# Mutating a minibinder against an Imm33 domain protein

The target was an immunity protein Imm33 domain-containing protein from Pseudomonadota.

Target sequence: MWPFKKKKEPWEEKFAALGPMVLASDQVMGPNRLPVGFAYRVKPNNPYDTGWIFQSGKESQSVLDDNPPKICPLNSFLKMDPTLSEITDKPVGSAWERDSGDAPWKEVFGFKQRR

Starting minibinder, 75 residues: NRVNIGGYVIKKDKLIKSLEKQKEEVVSDIVDFAIEVAKSLSGDEIVKLIEETQKALKRQIKFFDSLIEEVKNDN

Structure prediction before any mutation:
């Protein structure tokens, strides 16, 4: 027997979806978005920061440097791509890649964040 | 001056300006959403909406302000 789920008002669910935040590259946002193909988790600065950094995995460093990251709710990303839930509870310091939006996630070892 | 945030190596002033703009947009979006919801609620439910809107605004503002401050203090 599954437990009874609490019912929320529709607008309360919208506010709950704002939840904690990720930093996302331009390539995984906007009109020509690519799937998230590289993701890593840094130490959160506050309770509202997940520490997640989401990228296509195809960005050059110059593209990253020229385009400030976008702040986006993690839950908005999960709504658009539920496969991200496979990695979102992974620990700070881990890094993950996949070849496409349909490919399985693989852990990347030895990834060193700049600074 | 450049800063590193999550592997992005960006001019400090450009990043701060982007974060301030994004903060303004998120605040506006939350307020606009709350106004739209309020049109279909009763007085009792409007008080609850205002409380949740305030919590949501505080959360978002704190996130952006913390990140902007970190960027400003990065040497």
């Amino acid at each position: 027997m599954w437990p009874f789920k609490k019912k929320k008002e529709p607008w309360e669910e919208k506010f709950a979806a704002l939840g904690p935040m990720v930093l996302a590259s331009d390539q995984v946002m906007g009109p020509n978005r690519l799937p998230v193909g590289f993701a890593y988790r840094v130490k959160p600065n506050n309770p509202y920061d997940t520490g997640w950094i989401f990228q296509s995995g195809k960005e050059s460093q110059s593209v990253l440097d020229d385009n400030p990251p976008k702040i986006c709710p993690l839950n908005s990303f999960l709504k658009m791509d539920p496969t991200l839930s496979e990695i979102t509870d992974k620990p700070v310091g881990s890094a993950w890649e996949r070849d496409s939006g349909d490919a399985p996630w693989k852990e990347v070892f030895g990834f060193k964040q700049r600074r | 001056n450049r800063v590193n945030i999550g592997g992005y190596v960006i001019k400090k002033d450009k990043l701060i300006k982007s974060l301030e703009k994004q903060k303004e947009e998120v605040v506006s979006d939350i307020v606009d959403f709350a106004i739209e919801v309020a049109k279909s609620l009763s007085g009792d439910e409007i008080v609850k909406l205002i409380e949740e809107t305030q919590k949501a605004l505080k959360r978002q503002i704190k996130f952006f302000d913390s990140l902007i401050e970190e960027v400003k203090n990065d040497n």

All structures here were computed rather than measured, so read every effect on binding as a prediction.

The site had three main parts. Target Trp11 and Phe15 formed an aromatic patch, flanked by acidic Glu9 and Glu12, that met both binder helices. Target Met21, Tyr48, Asp49 and Ile71 surrounded binder Phe63, on the second helix. The target stretch from Gln61 to Ile71 met the binder's strand region and first helix, while a binder loop reached target Tyr40.

Each mutant was compared with the parent sequence, meaning the best design up to that point.

## Q22Y and K62F

Together, Q22Y and K62F were predicted to weaken binding greatly. Binder Gln22, on the first helix, had hydrogen-bonded to the target backbone at Pro69 and Ile71, while binder Lys62, on the second, lay against target Tyr48. The mutant could not be placed reliably on the target. Tyrosine probably could not reproduce the bonds of glutamine's amide, but either mutation could have been responsible. Neither was kept.

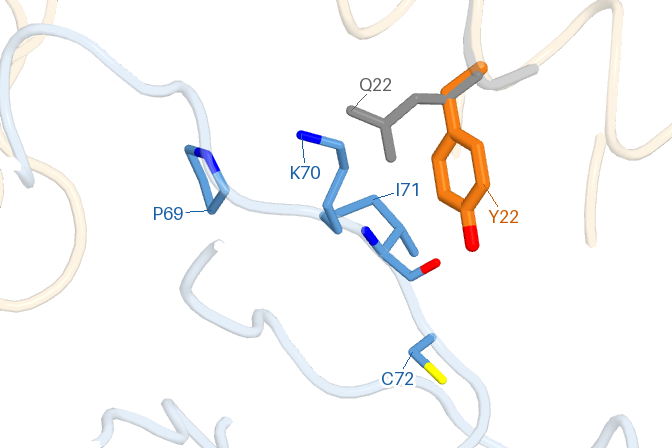
Q22Y overlaid on the parent pose near target Pro69, Lys70, Ile71 and Cys72, with the old side chain gray, the new one orange and target residues blue. Each close-up shows one of several predicted models, with close polar atoms joined by dashes; only those that persist from model to model count as bonds in the text.

## L67Y

L67Y left predicted binding about the same. Binder Leu67, on the second helix, had only grazed target Asn45 and Ile71, whereas tyrosine rested against target Leu23, Ile71 and Arg115. Elsewhere, binder Asp29 gained a salt bridge to target Lys14, but hydrogen bonds to the target backbone at Ser25 and Pro69 disappeared. Gains and losses may have cancelled, and the parent sequence stayed.

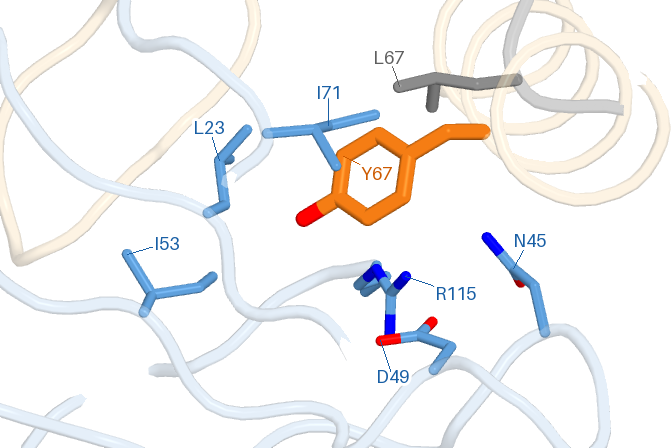
L67Y with target Leu23, Asn45, Asp49, Ile53, Ile71 and Arg115.

## S18W and R59V

The mutant carrying S18W and R59V was far less likely to bind, by the model, and was dropped. Binder Ser18, on the first helix, had sat against target Pro68, and binder Arg59, on the second, against target Tyr48. No dependable complex emerged. Tryptophan may have crowded a space suited to serine, or valine may have been too short to reach the tyrosine ring.

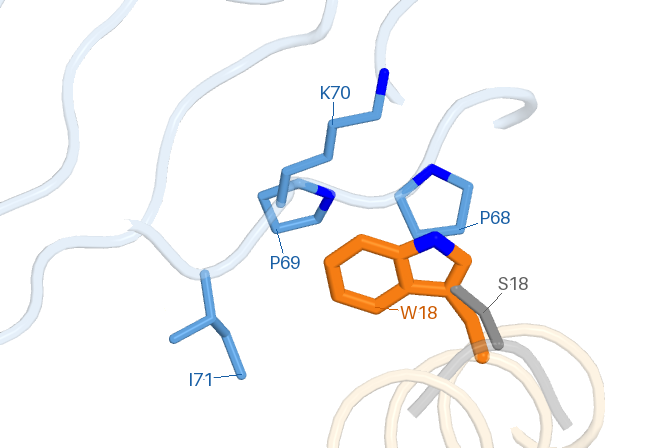
S18W beside target Pro68, Pro69, Lys70 and Ile71.

## K14L

A large predicted weakening of binding followed K14L. Binder Lys14, on the first helix, had lain along target Pro68 and hydrogen-bonded to the backbone of target Asp66. Leucine offers hydrocarbon but no side-chain donor, so losing that bond was a plausible cause, although the mutant's position was too uncertain to confirm it. Lysine stayed.

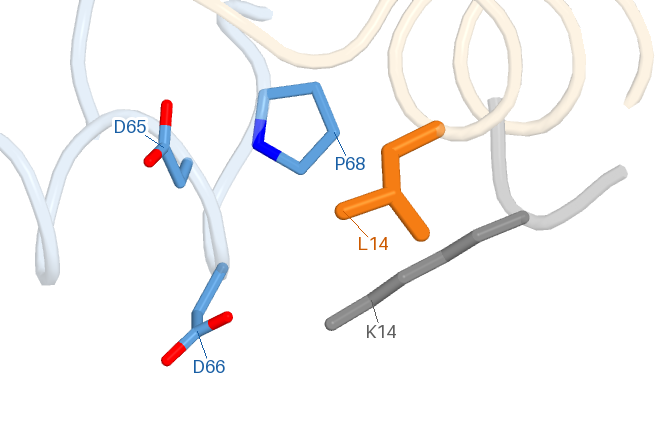
K14L near target Asp65, Asp66 and Pro68.

## I10E

I10E made binding much less likely, by the model, and was discarded. Binder Ile10, on the second strand, had packed against target Asp65 and Pro68. The new contacts could not be established, but glutamate would presumably have replaced nonpolar packing with a negative charge beside an aspartate.

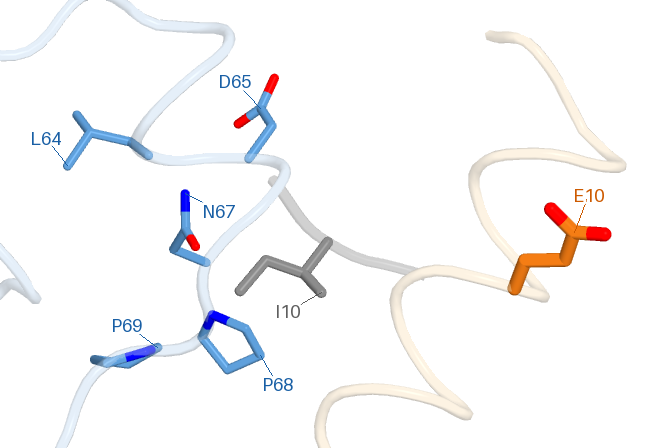
I10E overlaid on the parent pose with target Leu64, Asp65, Asn67, Pro68 and Pro69.

## G6M

G6M was predicted to weaken binding. In the binder's loop, Gly6 had made a backbone hydrogen bond to target Tyr40. Methionine lost this bond and merely brushed target Phe111. Binder Glu70 also came near the like charge of target Asp49, and binder Leu49 lost contact with target Phe15. The new side chain apparently offered little in return, so the parent sequence was retained.

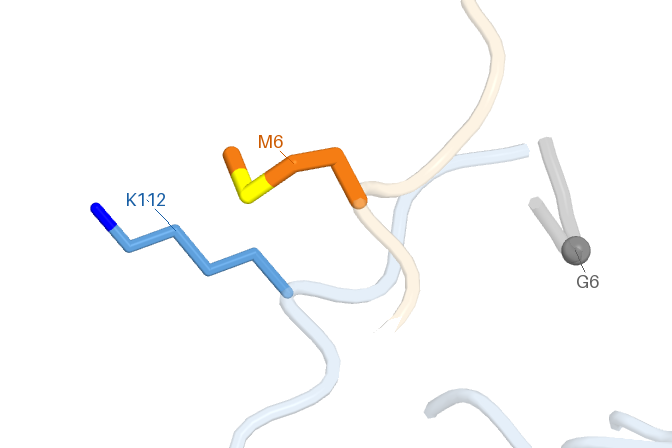
G6M near target Lys112, with the parent binder overlaid on the mutant's pose.

## L15D

With L15D, the design became far less likely to bind, by the model. Binder Leu15, on the first helix, had made only glancing contact with target Pro68 and Pro69, and the mutant had no trustworthy placement, so the contacts did not explain the loss. Perhaps leucine supported the binder's own fold, where a charge would be costly. The mutation was rejected.

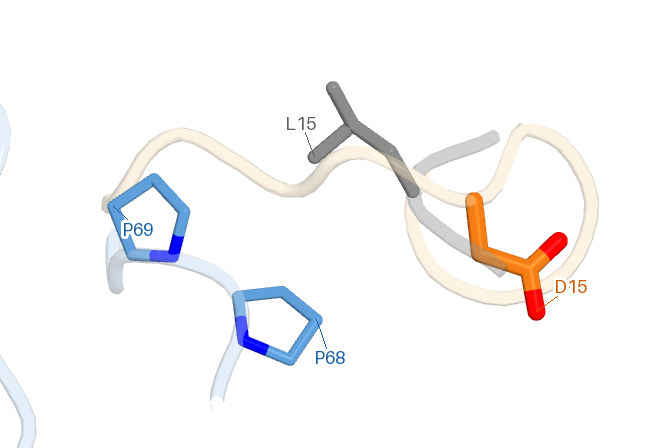
L15D overlaid on the parent pose beside target Pro68 and Pro69.

## L67V

Predicted binding was essentially unchanged by L67V. Valine packed against target Ile71, which leucine had only skimmed, and binder Asp29 again paired with target Lys14. The hydrogen bonds to target Ser25 and Pro69 were again lost. With leucine, tyrosine and valine faring alike, binder position 67 appeared tolerant of size. Leucine remained.

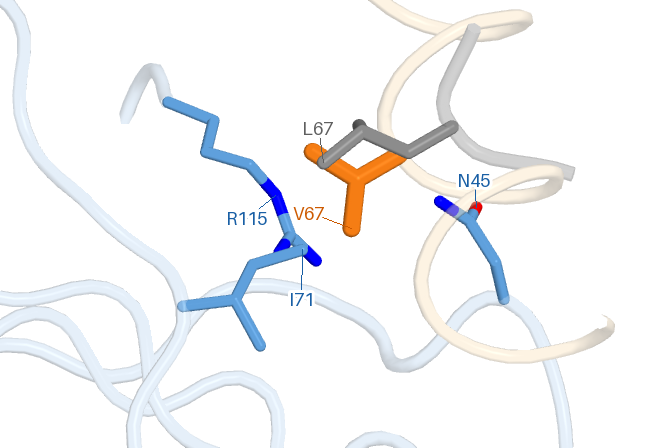
L67V with target Asn45, Ile71 and Arg115.

## E45K and L49W

E45K and L49W, both on the second helix, were together predicted to strengthen binding. Binder Glu45 had sat near the like charge of target Glu9, and lysine turned that encounter into a salt bridge. Binder Leu49 had touched target Trp11 and Phe15, while tryptophan in this structure touched only Trp11. Binder Tyr8 also lost its hydrogen bond to target Ser25. The charge reversal offered the clearer explanation, but this mutant could not separate the effects. Both mutations entered the parent sequence.

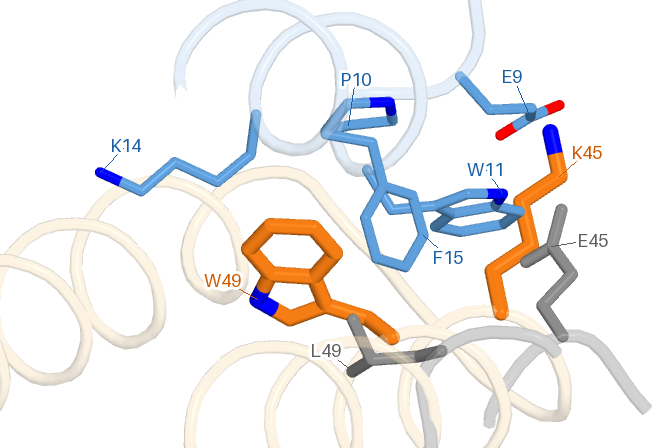
E45K and L49W with target Glu9, Pro10, Trp11, Lys14 and Phe15.

## Y8L

Y8L sharply weakened predicted binding and was not kept. In the new parent sequence, binder Tyr8, on the second strand, rested on target Leu64 and Pro69. The mutant yielded no reliable complex. Because the bond to target Ser25 was already absent, the likelier cost was losing the broad ring surface, which leucine cannot match.

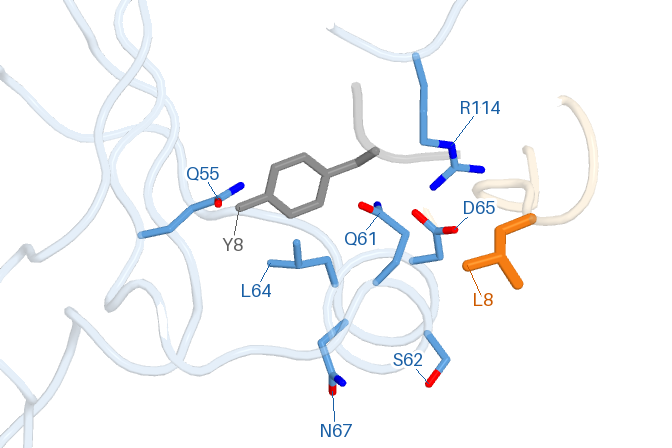
Y8L overlaid on the parent pose among target Gln55, Gln61, Ser62, Leu64, Asp65, Asn67 and Arg114.

## E52Y and Q60V

By the model, combining E52Y with Q60V made binding far less likely. On the second helix, binder Glu52 had lain against target Trp11, and binder Gln60 against target Leu18. Where the mutant would sit was unclear. Tyrosine might have crowded the aromatic patch, and valine is shorter than glutamine and less suited to a helix, but neither effect was isolated. The parent sequence stood.

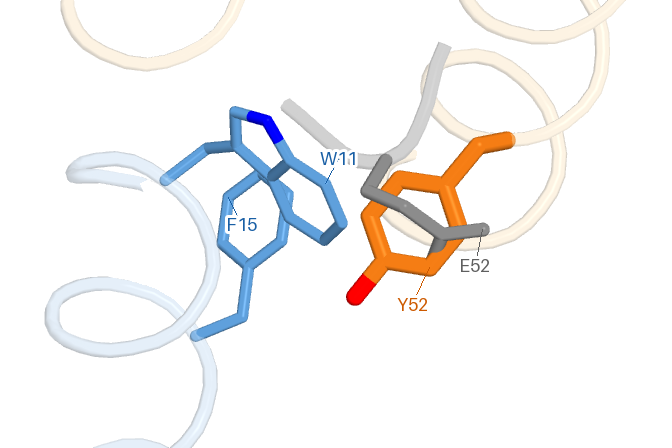
E52Y beside target Trp11 and Phe15.

## I30R

I30R was predicted to weaken binding severely and was set aside. Binder Ile30, on the first helix, had made a nonpolar contact with target Leu18. With no credible complex to inspect, one reasonable inference was that a long, charged arginine fitted poorly in these hydrophobic surroundings.

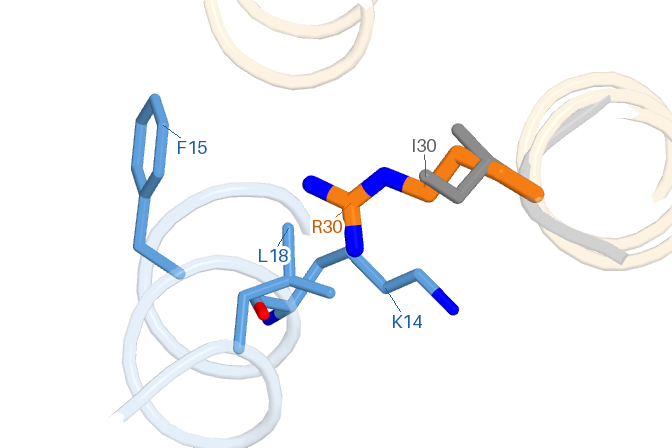
I30R overlaid on the parent pose near target Lys14, Phe15 and Leu18.

## G6R

G6R made the design more likely to bind, by the model. Arginine preserved the loop's backbone hydrogen bond to target Tyr40, packed against target Val42 and Ile53, and formed a salt bridge with target Asp49. Elsewhere, binder Ser66 engaged target Asn45 and Asn46, and binder Lys62 met target Tyr48, although binder Ile5 left target Leu23.

Methionine had fared poorly here, so length alone seemed insufficient. Arginine probably suited the site because it combines a hydrocarbon stem for packing with a positive tip for the aspartate. G6R joined the parent sequence.

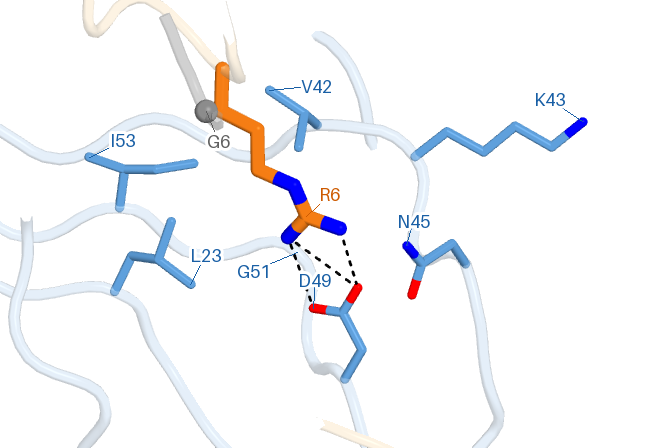
G6R among target Leu23, Val42, Lys43, Asn45, Asp49, Gly51 and Ile53.

## E52F and E70Q

The pair E52F and E70Q weakened predicted binding. Phenylalanine at binder position 52 kept the contact with target Trp11 and added target Glu12, while glutamine at position 70 kept the hydrogen bond to target Asn45. However, binder Lys48 no longer packed against target Trp11, and binder Ser66 lost target Asn45 and Asn46. These neighboring losses may have outweighed the added contact, though neither mutation could be blamed alone. Both were dropped.

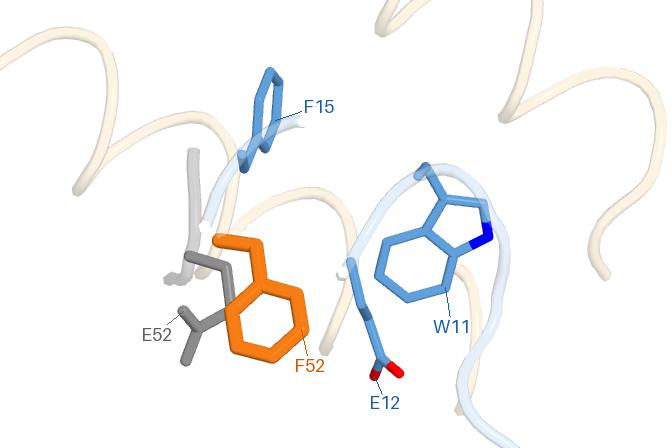
E52F with target Trp11, Glu12 and Phe15.

## W49L

W49L, which restored the starting residue, was predicted to strengthen binding and was carried forward. In the current parent sequence, binder Trp49 touched both target Trp11 and Phe15. Leucine did too, so the contacts did not explain the gain, though the smaller residue may have fitted more comfortably. The result suggested that E45K had driven the earlier paired improvement, with the caveat that G6R had been added since.

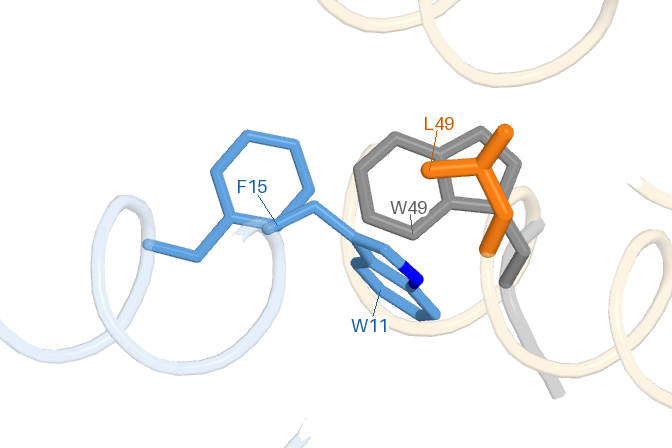
W49L against target Trp11 and Phe15.

## F63Y

The F63Y mutant was less likely to bind, by the model. Like phenylalanine, tyrosine at this second-helix position contacted target Met21, Tyr48, Asp49 and Ile71. Binder Arg59 gained a hydrogen bond to the backbone of target Phe15, but binder Lys48 lost its salt bridge to target Glu12, and binder Ser66 its backbone bond to target Asn45. The added hydroxyl found no hydrogen-bond partner on the target and may have been costly to bury. Phenylalanine was retained.

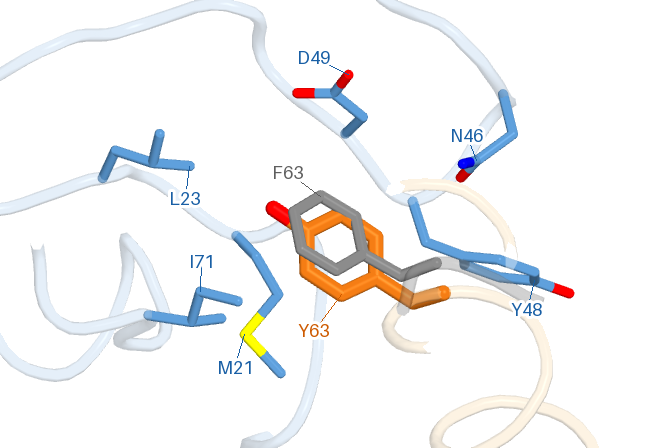
F63Y among target Met21, Leu23, Asn46, Tyr48, Asp49 and Ile71.

## The final design: G6R and E45K

The best design came from the W49L step and differed from the start only by G6R and E45K. It was predicted to bind far better than the starting minibinder, and its interface was modelled with confidence.

Final sequence: NRVNIRGYVIKKDKLIKSLEKQKEEVVSDIVDFAIEVAKSLSGDKIVKLIEETQKALKRQIKFFDSLIEEVKNDN

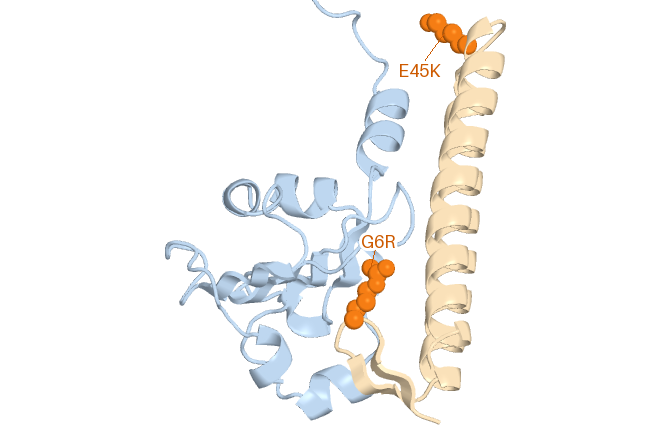
The final complex, with the target pale blue, the binder pale orange and the G6R and E45K side chains as orange spheres.

## What this target wants from a binder

The predictions favored positive side chains within reach of target acids: binder Arg6 at target Asp49 and, on less direct evidence, binder Lys45 at target Glu9. They preferred leucine to tryptophan at binder position 49, against target Trp11 and Phe15, and phenylalanine to tyrosine at binder position 63. Along target Leu64 to Ile71, they favored keeping the binder's aromatic Tyr8, nonpolar Ile10 and hydrogen-bonding Lys14. Small Ser18 and the amide of Gln22 may also have mattered on the binder, but were changed only in double mutants.

The predictions argued against aspartate at binder position 15, glutamate at 10 and arginine at 30, each a charge replacing a hydrophobic residue, and against losing the loop's backbone bond to target Tyr40. Aromatic residues at binder position 52 fared poorly, though always alongside another mutation, while position 67 accepted a larger or smaller side chain without predicted benefit.